Target, a DNA transformation protein from an unclassified Bosea: MEVAALEDVFAPLGPVQIRRMFGGRGIYADGLMFALEIGGVIYLKTCEANRSAFRESGSEPFRYVSRGAERETSYWRLPDNALDDPDILAGWVTLARQAATTTATVRRRGSLARKLPR

Starting design, a 94-residue helical minibinder: QFAKEVLEDLLESMDPEDREEYMKKYDEAEEETGISLDALAIILWEIAKDLLGLDEPPKIMENFESEEAAKKFLRLQAAFLRDILAPDYEEENQ

The site comprised a hydrophobic patch of target strand and loop residues, including Met21, Phe22, Met33, Leu36, Phe62 and Tyr64, bordered by basic residues such as Lys45, Arg67 and Arg107. The binder's third and fourth helices covered the patch. Nothing was measured in a lab: the structures and the effects on binding were all computed predictions.

The first candidate changed binder glutamine 77 to lysine and phenylalanine 80 to glutamate, both in the fourth helix. Gln77 had hydrogen-bonded to the backbone of target Phe22, and Phe80 had rested on target Met21, Met33 and Leu36. Taken together, the substitutions appeared to strongly disfavor predicted binding. No reliable complex emerged, plausibly because burying charges on a hydrophobic patch is costly.

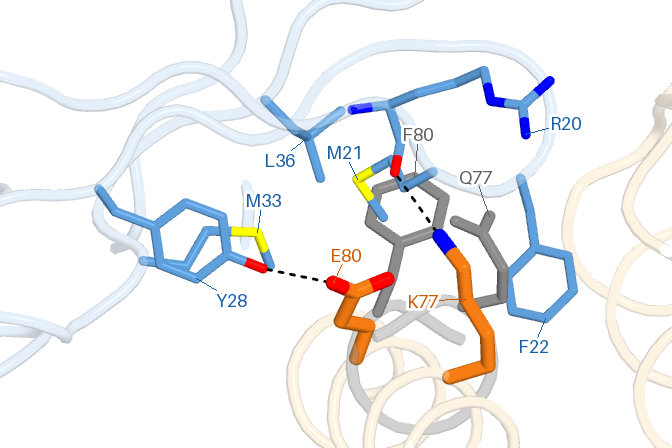
Glutamine 77 to lysine and phenylalanine 80 to glutamate, with old side chains gray, new ones orange, and target residues, including Met21, Phe22 and Met33, blue. These views use one predicted model apiece and draw its polar contacts as dashes; the description keeps to bonds found in a majority of the models.

Next came alanine 48 to phenylalanine, leucine 52 to isoleucine, phenylalanine 73 to methionine and phenylalanine 80 to leucine. Binder Ala48 and Phe73 had touched target Phe22, and Leu52 had touched target Gly23 and Phe62. Introducing the set brought a decline in predicted binding. The binder's placement became uncertain, suggesting that shape mattered as well as hydrophobicity.

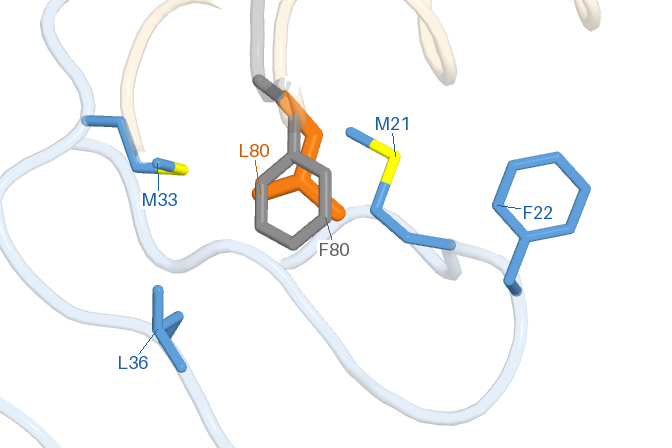
Phenylalanine 80 to leucine, with target Met21, Phe22, Met33 and Leu36.

Another candidate combined glutamate 17 to aspartate, alanine 48 to proline, glutamine 77 to leucine and leucine 85 to phenylalanine. Binder Glu17 had paired with target Arg67, Ala48 and Gln77 had met target Phe22, and Leu85 target Tyr64. Against the start, predicted binding was far worse. No dependable pose was found; proline may have disrupted the third helix.

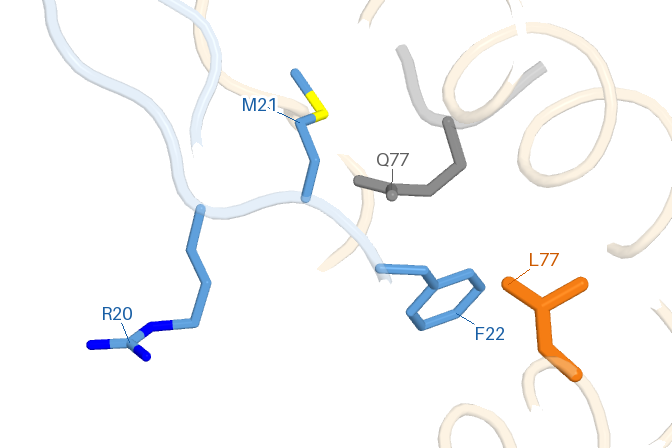
Glutamine 77 to leucine, overlaid on the earlier pose, with target Arg20, Met21 and Phe22.

Isoleucine 84 to tryptophan and leucine 85 to glutamate replaced fourth-helix neighbors that had covered target Leu36, Thr73 and Tyr64. The computed effect on binding was strongly negative. The complex could not be modelled with confidence, so crowding by tryptophan and burial of glutamate remained guesses.

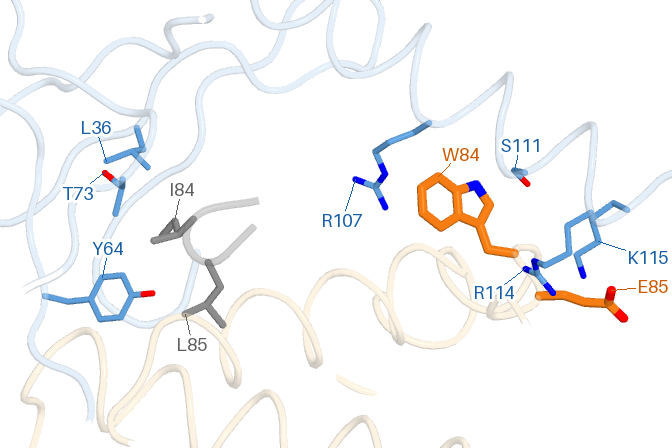
Isoleucine 84 to tryptophan and leucine 85 to glutamate, overlaid on the earlier pose, with target Leu36, Tyr64 and Thr73.

Alanine 41 to tyrosine came with aspartate 83 to serine. Binder Ala41, in the third helix, had grazed target Phe22, while Asp83 had touched target Met33, salt-bridged Lys45 and hydrogen-bonded Tyr75. As a pair, they appeared to favor predicted binding, giving a new best design so far. Tyr41 lay against target Phe22, and Ser83 retained only the hydrogen bond. Added aromatic packing may have outweighed the lost contacts, though neither substitution was isolated.

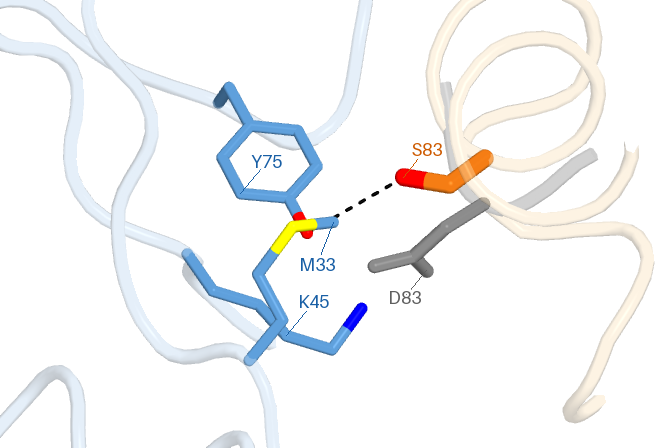
Aspartate 83 to serine, with target Met33, Lys45 and Tyr75.

On that background, leucine 52 went to lysine and aspartate 88 to arginine. Binder Leu52 had contacted target Gly23, Ile38 and Phe62; Asp88, in the fifth helix, had paired with target Arg51. What followed was a steep decline in predicted binding. No convincing pose remained, perhaps because one new positive charge faced hydrophobic residues and the other an arginine.

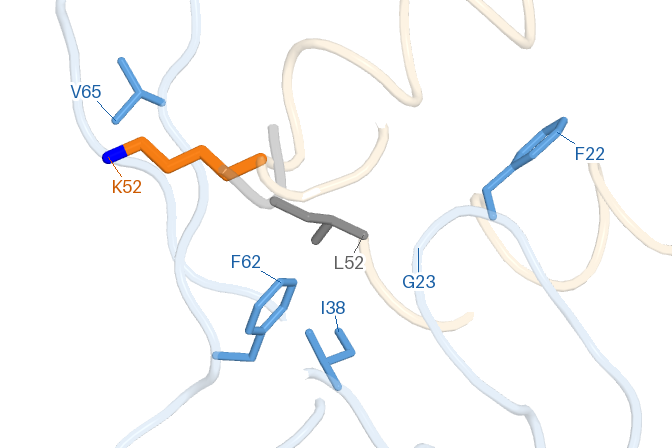
Leucine 52 to lysine, with target Gly23, Ile38 and Phe62.

Isoleucine 84 to valine was paired with glutamate 90 to arginine. Binder Ile84 had sat against target Leu36 and Phe62, while Glu90 had brushed target Thr103. Relative to the best design so far, modelled binding was worse. Val84 reached only target Phe62, and Arg90 had no lasting partner. The shorter valine probably filled its space less well.

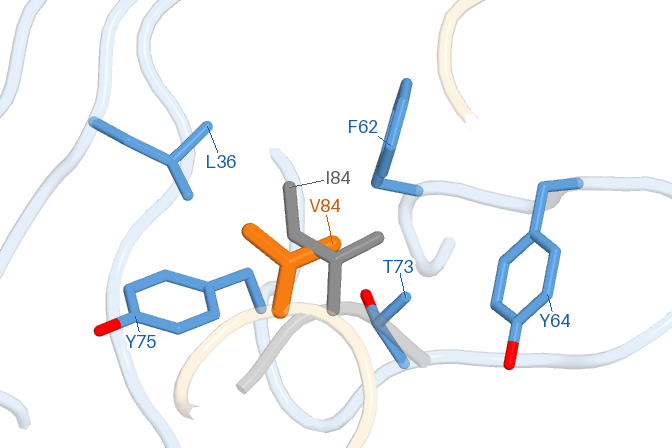
Isoleucine 84 to valine, with target Leu36, Phe62 and Tyr75.

Tryptophan 45 to histidine and phenylalanine 73 to alanine shrank two binder aromatics, in the third and fourth helices, that had both touched target Phe22. The predicted effect on binding was positive, and both were carried forward. His45 kept that contact, Ala73 lost it, and the binder shifted. Its Leu54 now reached target Phe22 as Tyr41 withdrew, and its Glu17 regained a salt bridge to target Arg67. Less bulk may have allowed better seating.

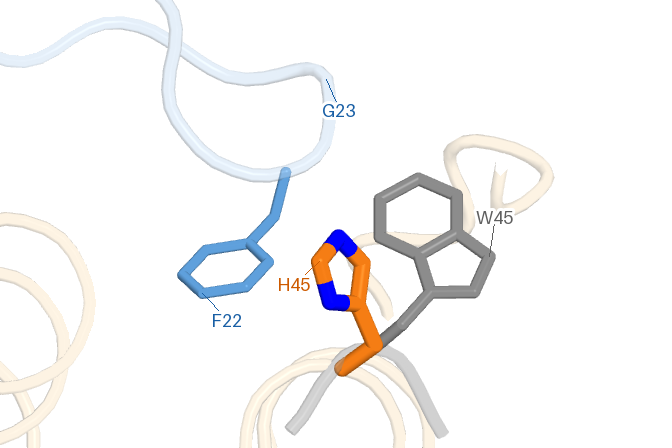
Tryptophan 45 to histidine, with target Phe22 and Gly23.

Glutamine 1 to asparagine accompanied a reversal, serine 83 to aspartate. Binder Gln1 had no regular partner, and Ser83 had hydrogen-bonded to target Tyr75. Together they appeared roughly binding-neutral in the prediction, and were not kept. Asp83 held that bond and recovered target Met33 and Lys45, suggesting that its salt bridge brought little net benefit.

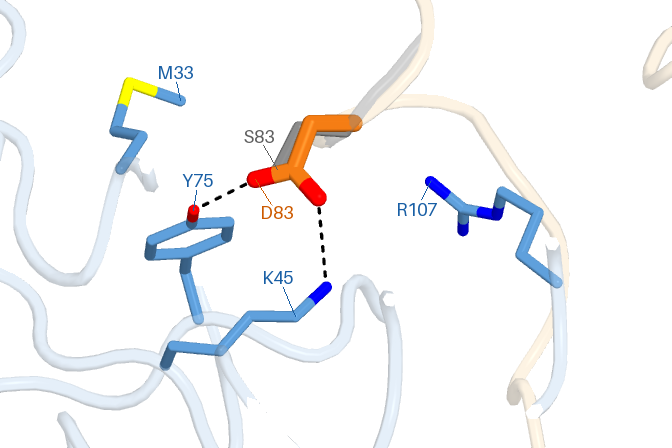
Serine 83 to aspartate, with target Met33, Lys45 and Tyr75.

Arginine 82 to isoleucine was tried with glutamate 92 to tyrosine. Binder Arg82 had leaned on target Arg107 despite their like charges; Glu92 had made no persistent contact. Introducing both produced a large drop in computed binding. The pose moved, Ile82 only skimmed target Arg107, and binder Glu56 lost its hold on target Phe22 and Gly23. Arginine's long side chain may have helped position the binder.

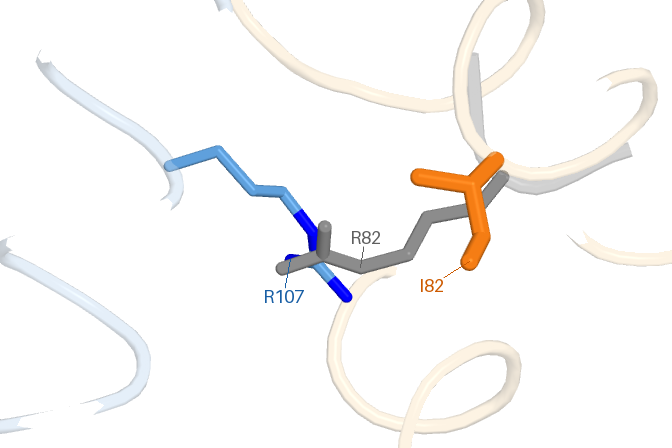
Arginine 82 to isoleucine, with target Arg107.

Leucine 51 to glutamate and arginine 82 to aspartate replaced binder residues that had touched target Ser66 and Arg107, respectively. Compared with the best design so far, predicted binding was far worse. No trustworthy pose resulted, although aspartate could in principle attract target Arg107. Lost packing at either position might have been responsible.

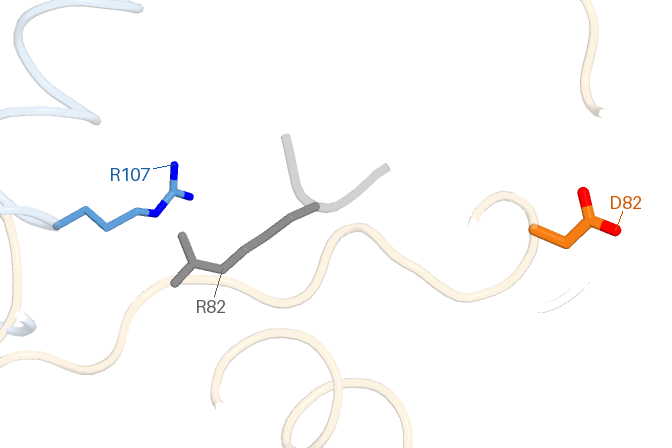
Arginine 82 to aspartate, overlaid on the earlier pose, with target Arg107.

The next candidate carried glutamate 5 to leucine, aspartate 9 to asparagine, leucine 52 to glutamate and glutamine 77 to tyrosine. The first two positions had lacked stable contacts; binder Leu52 had covered target Phe62 and Tyr64, and Gln77 target Phe22. The modelled effect on binding was sharply negative. In a shifted pose, Tyr77 still met target Phe22, but Glu52 scarcely reached target Phe62 and Arg63. A carboxylate probably suited that aromatic surface poorly.

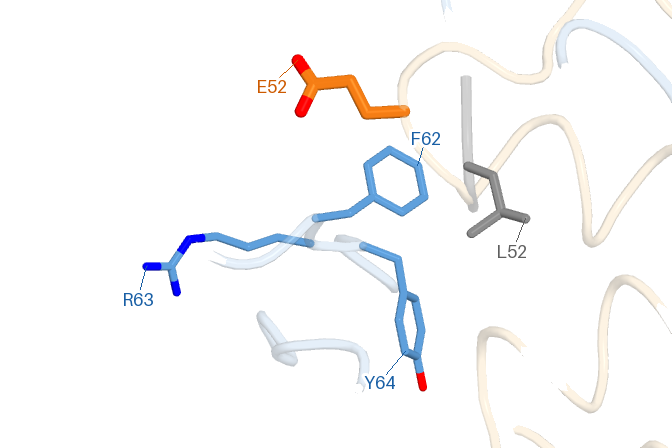
Leucine 52 to glutamate, with target Phe62, Arg63 and Tyr64.

Phenylalanine 80 to tyrosine was combined with isoleucine 84 to tryptophan. Binder Phe80 had nestled among target Met21, Phe22, Gly26 and Met33, and Ile84 among target Leu36, Phe62, Thr73 and Tyr75. Taken jointly, these appeared to heavily disfavor predicted binding. The binder found no clear placement, possibly for lack of room for the larger side chains.

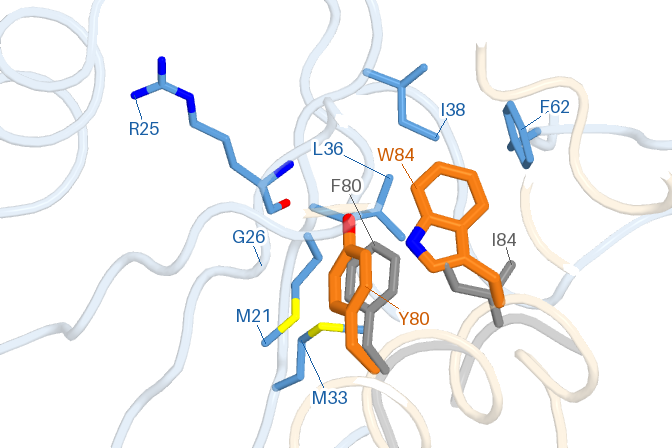
Phenylalanine 80 to tyrosine and isoleucine 84 to tryptophan, overlaid on the earlier pose, with target Met21, Gly26, Met33 and Leu36.

Leucine 51 to alanine trimmed the binder's contact with target Ser66, while phenylalanine 80 to histidine replaced the ring beside target Met21 and Met33. The result was a large decline in expected binding. The arrangement of the complex was uncertain; smaller, more polar histidine was probably a poor match for the methionines.

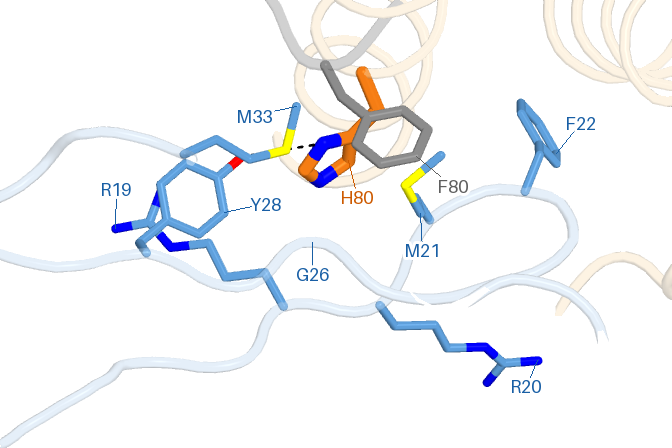
Phenylalanine 80 to histidine, with target Met21, Phe22, Gly26 and Met33.

Then came glutamine 1 to aspartate, aspartate 15 to tyrosine, leucine 44 to tryptophan and glutamate 56 to asparagine. Binder Gln1 had been free, Asp15 had paired with target Arg71, Leu44 had touched target Phe22, and Glu56 had hydrogen-bonded to the backbone of target Gly23. Against the best design so far, computed binding was far worse. Without a reliable structure, the cause could not be assigned.

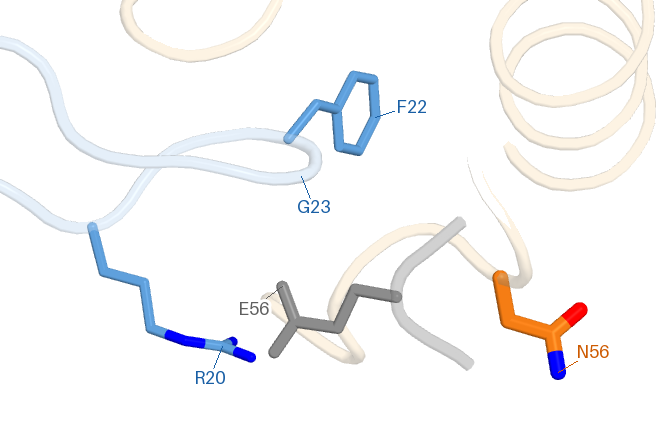
Glutamate 56 to asparagine, with target Arg20, Phe22 and Gly23.

Tyrosine 41 to alanine, leucine 51 to phenylalanine, proline 58 to valine and aspartate 88 to alanine were tried together. Binder Tyr41 and Pro58 no longer had steady partners, Leu51 had touched target Ser66, and Asp88 had salt-bridged target Arg51. The predicted effect on binding was positive, and all four were kept. Phe51 settled against target Tyr64, Ala88 hardly reached target Arg51, and Ala41 and Val58 stayed unengaged. Binder Glu91 gained a salt bridge to target Lys45. Either that or the aromatic pairing could have helped.

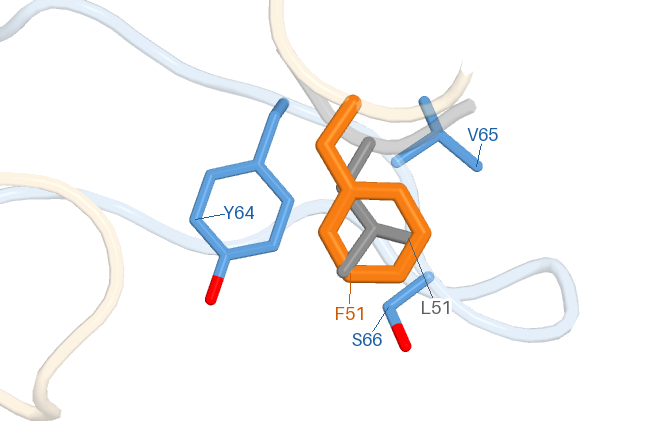
Leucine 51 to phenylalanine, with target Tyr64, Val65 and Ser66.

Glutamate 17 to aspartate was then paired with phenylalanine 80 to asparagine. Binder Glu17 had salt-bridged target Arg67, and Phe80 had still occupied its hydrophobic pocket. Together they appeared to strongly disfavor modelled binding. Asp17 traded the salt bridge for a backbone hydrogen bond. Asn80 hydrogen-bonded to target Tyr28 but lost target Phe22 and Gly26, so the new polar contacts seemingly did not repay the losses.

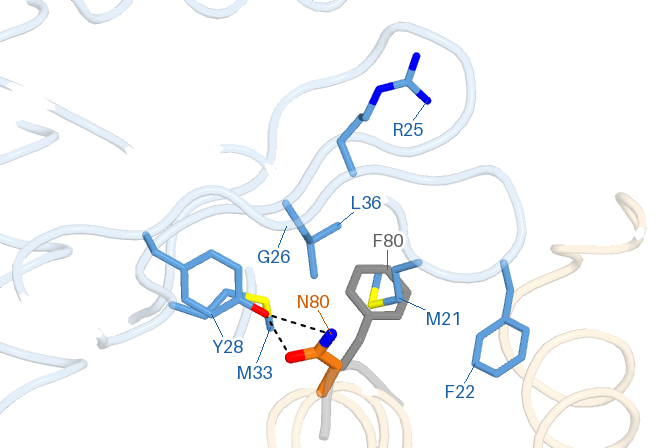
Phenylalanine 80 to asparagine, with target Met21, Phe22, Tyr28 and Met33.

Serine 36 to asparagine, glutamate 56 to tyrosine, leucine 76 to lysine and leucine 85 to valine formed another candidate. Binder Ser36 had no consistent contact; Glu56 had engaged target Arg20, Phe22 and Gly23, Leu76 target Arg19, and Leu85 target Tyr64. Introducing them gave a steep fall in predicted binding. No credible pose emerged, perhaps reflecting the removal of Glu56's salt bridge and repulsion between binder Lys76 and target Arg19.

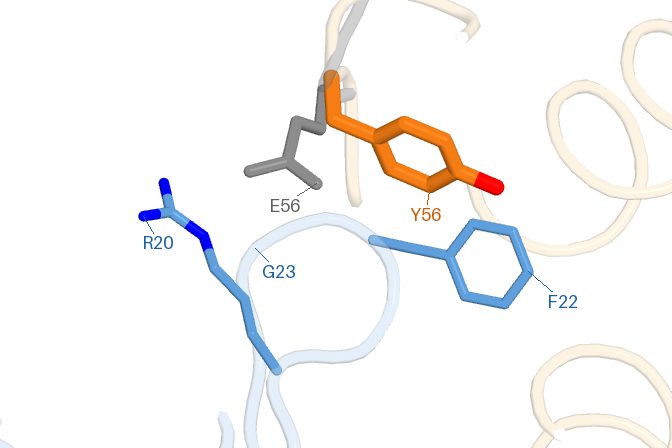
Glutamate 56 to tyrosine, overlaid on the earlier pose, with target Arg20, Phe22 and Gly23.

Leucine 54 to tyrosine came with arginine 82 to glutamine. Leu54, in a binder loop, had tucked against target Phe22, Gly24 and Ile38, and Arg82 against target Arg107. Beside the best design so far, predicted binding was far worse. Gln82 hydrogen-bonded to target Arg107, Tyr54 met only target Phe22 and Gly23, and binder Leu44 and Glu56 lost target Phe22. The bulkier ring may have displaced its neighbors.

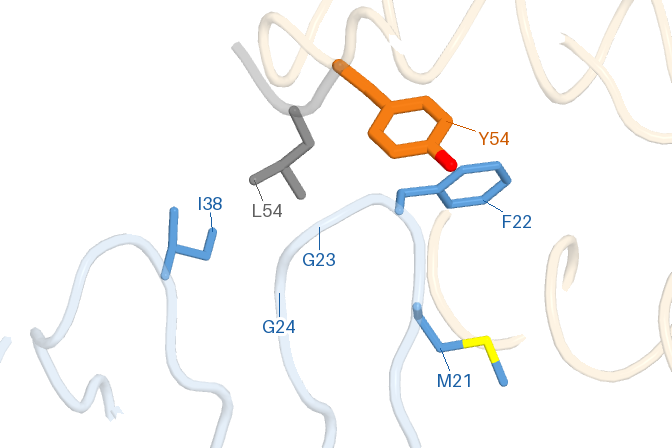
Leucine 54 to tyrosine, with target Phe22, Gly23, Gly24 and Ile38.

The best design overall, predicted to bind far better than the start, carried tryptophan 45 to histidine, leucine 51 to phenylalanine, proline 58 to valine, phenylalanine 73 to alanine, aspartate 83 to serine and aspartate 88 to alanine.

Final sequence: QFAKEVLEDLLESMDPEDREEYMKKYDEAEEETGISLDALAIILHEIAKDFLGLDEPVKIMENFESEEAAKKALRLQAAFLRSILAPAYEEENQ

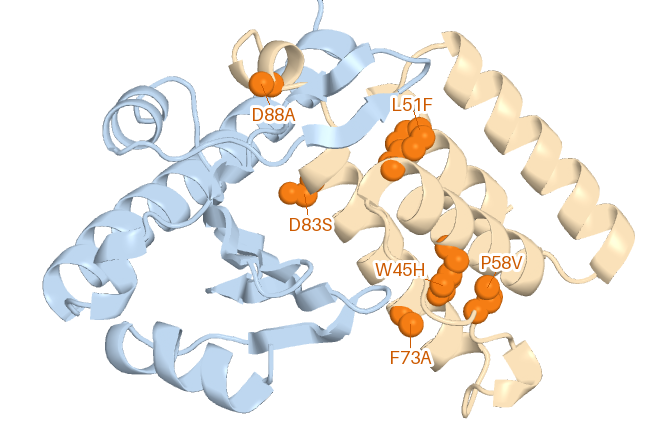
The whole final complex, with the target pale blue, the binder pale orange, and side chains that differ from the start as orange spheres.

The predictions favored closely fitted hydrophobic cover for this target, although grouped substitutions left each position's role an inference. On the binder's fourth helix, that meant Phe80 against target Met21 and Met33, Ile84 against target Leu36, and Leu85 against target Tyr64. On the third, it meant Phe51 and Leu52 over target Tyr64 and Phe62. Target Phe22 was best enclosed by the binder's small and medium-sized Leu44, His45, Ala48, Leu54 and Gln77.

Around the rim, the predictions favored binder acids facing target bases: Glu17 with Arg67, Glu56 with Arg20, and Glu91 with Lys45. Binder position 83 accepted serine or aspartate for bonding to target Tyr75, while every candidate replacing binder Arg82 fared far worse, despite its like-charged neighbor. The changes to avoid, on these predictions, were charges at binder positions 51, 52, 80 and 85, any of the tested replacements for Phe80, a smaller residue at 84, and large aromatics at 44, 54 or 84.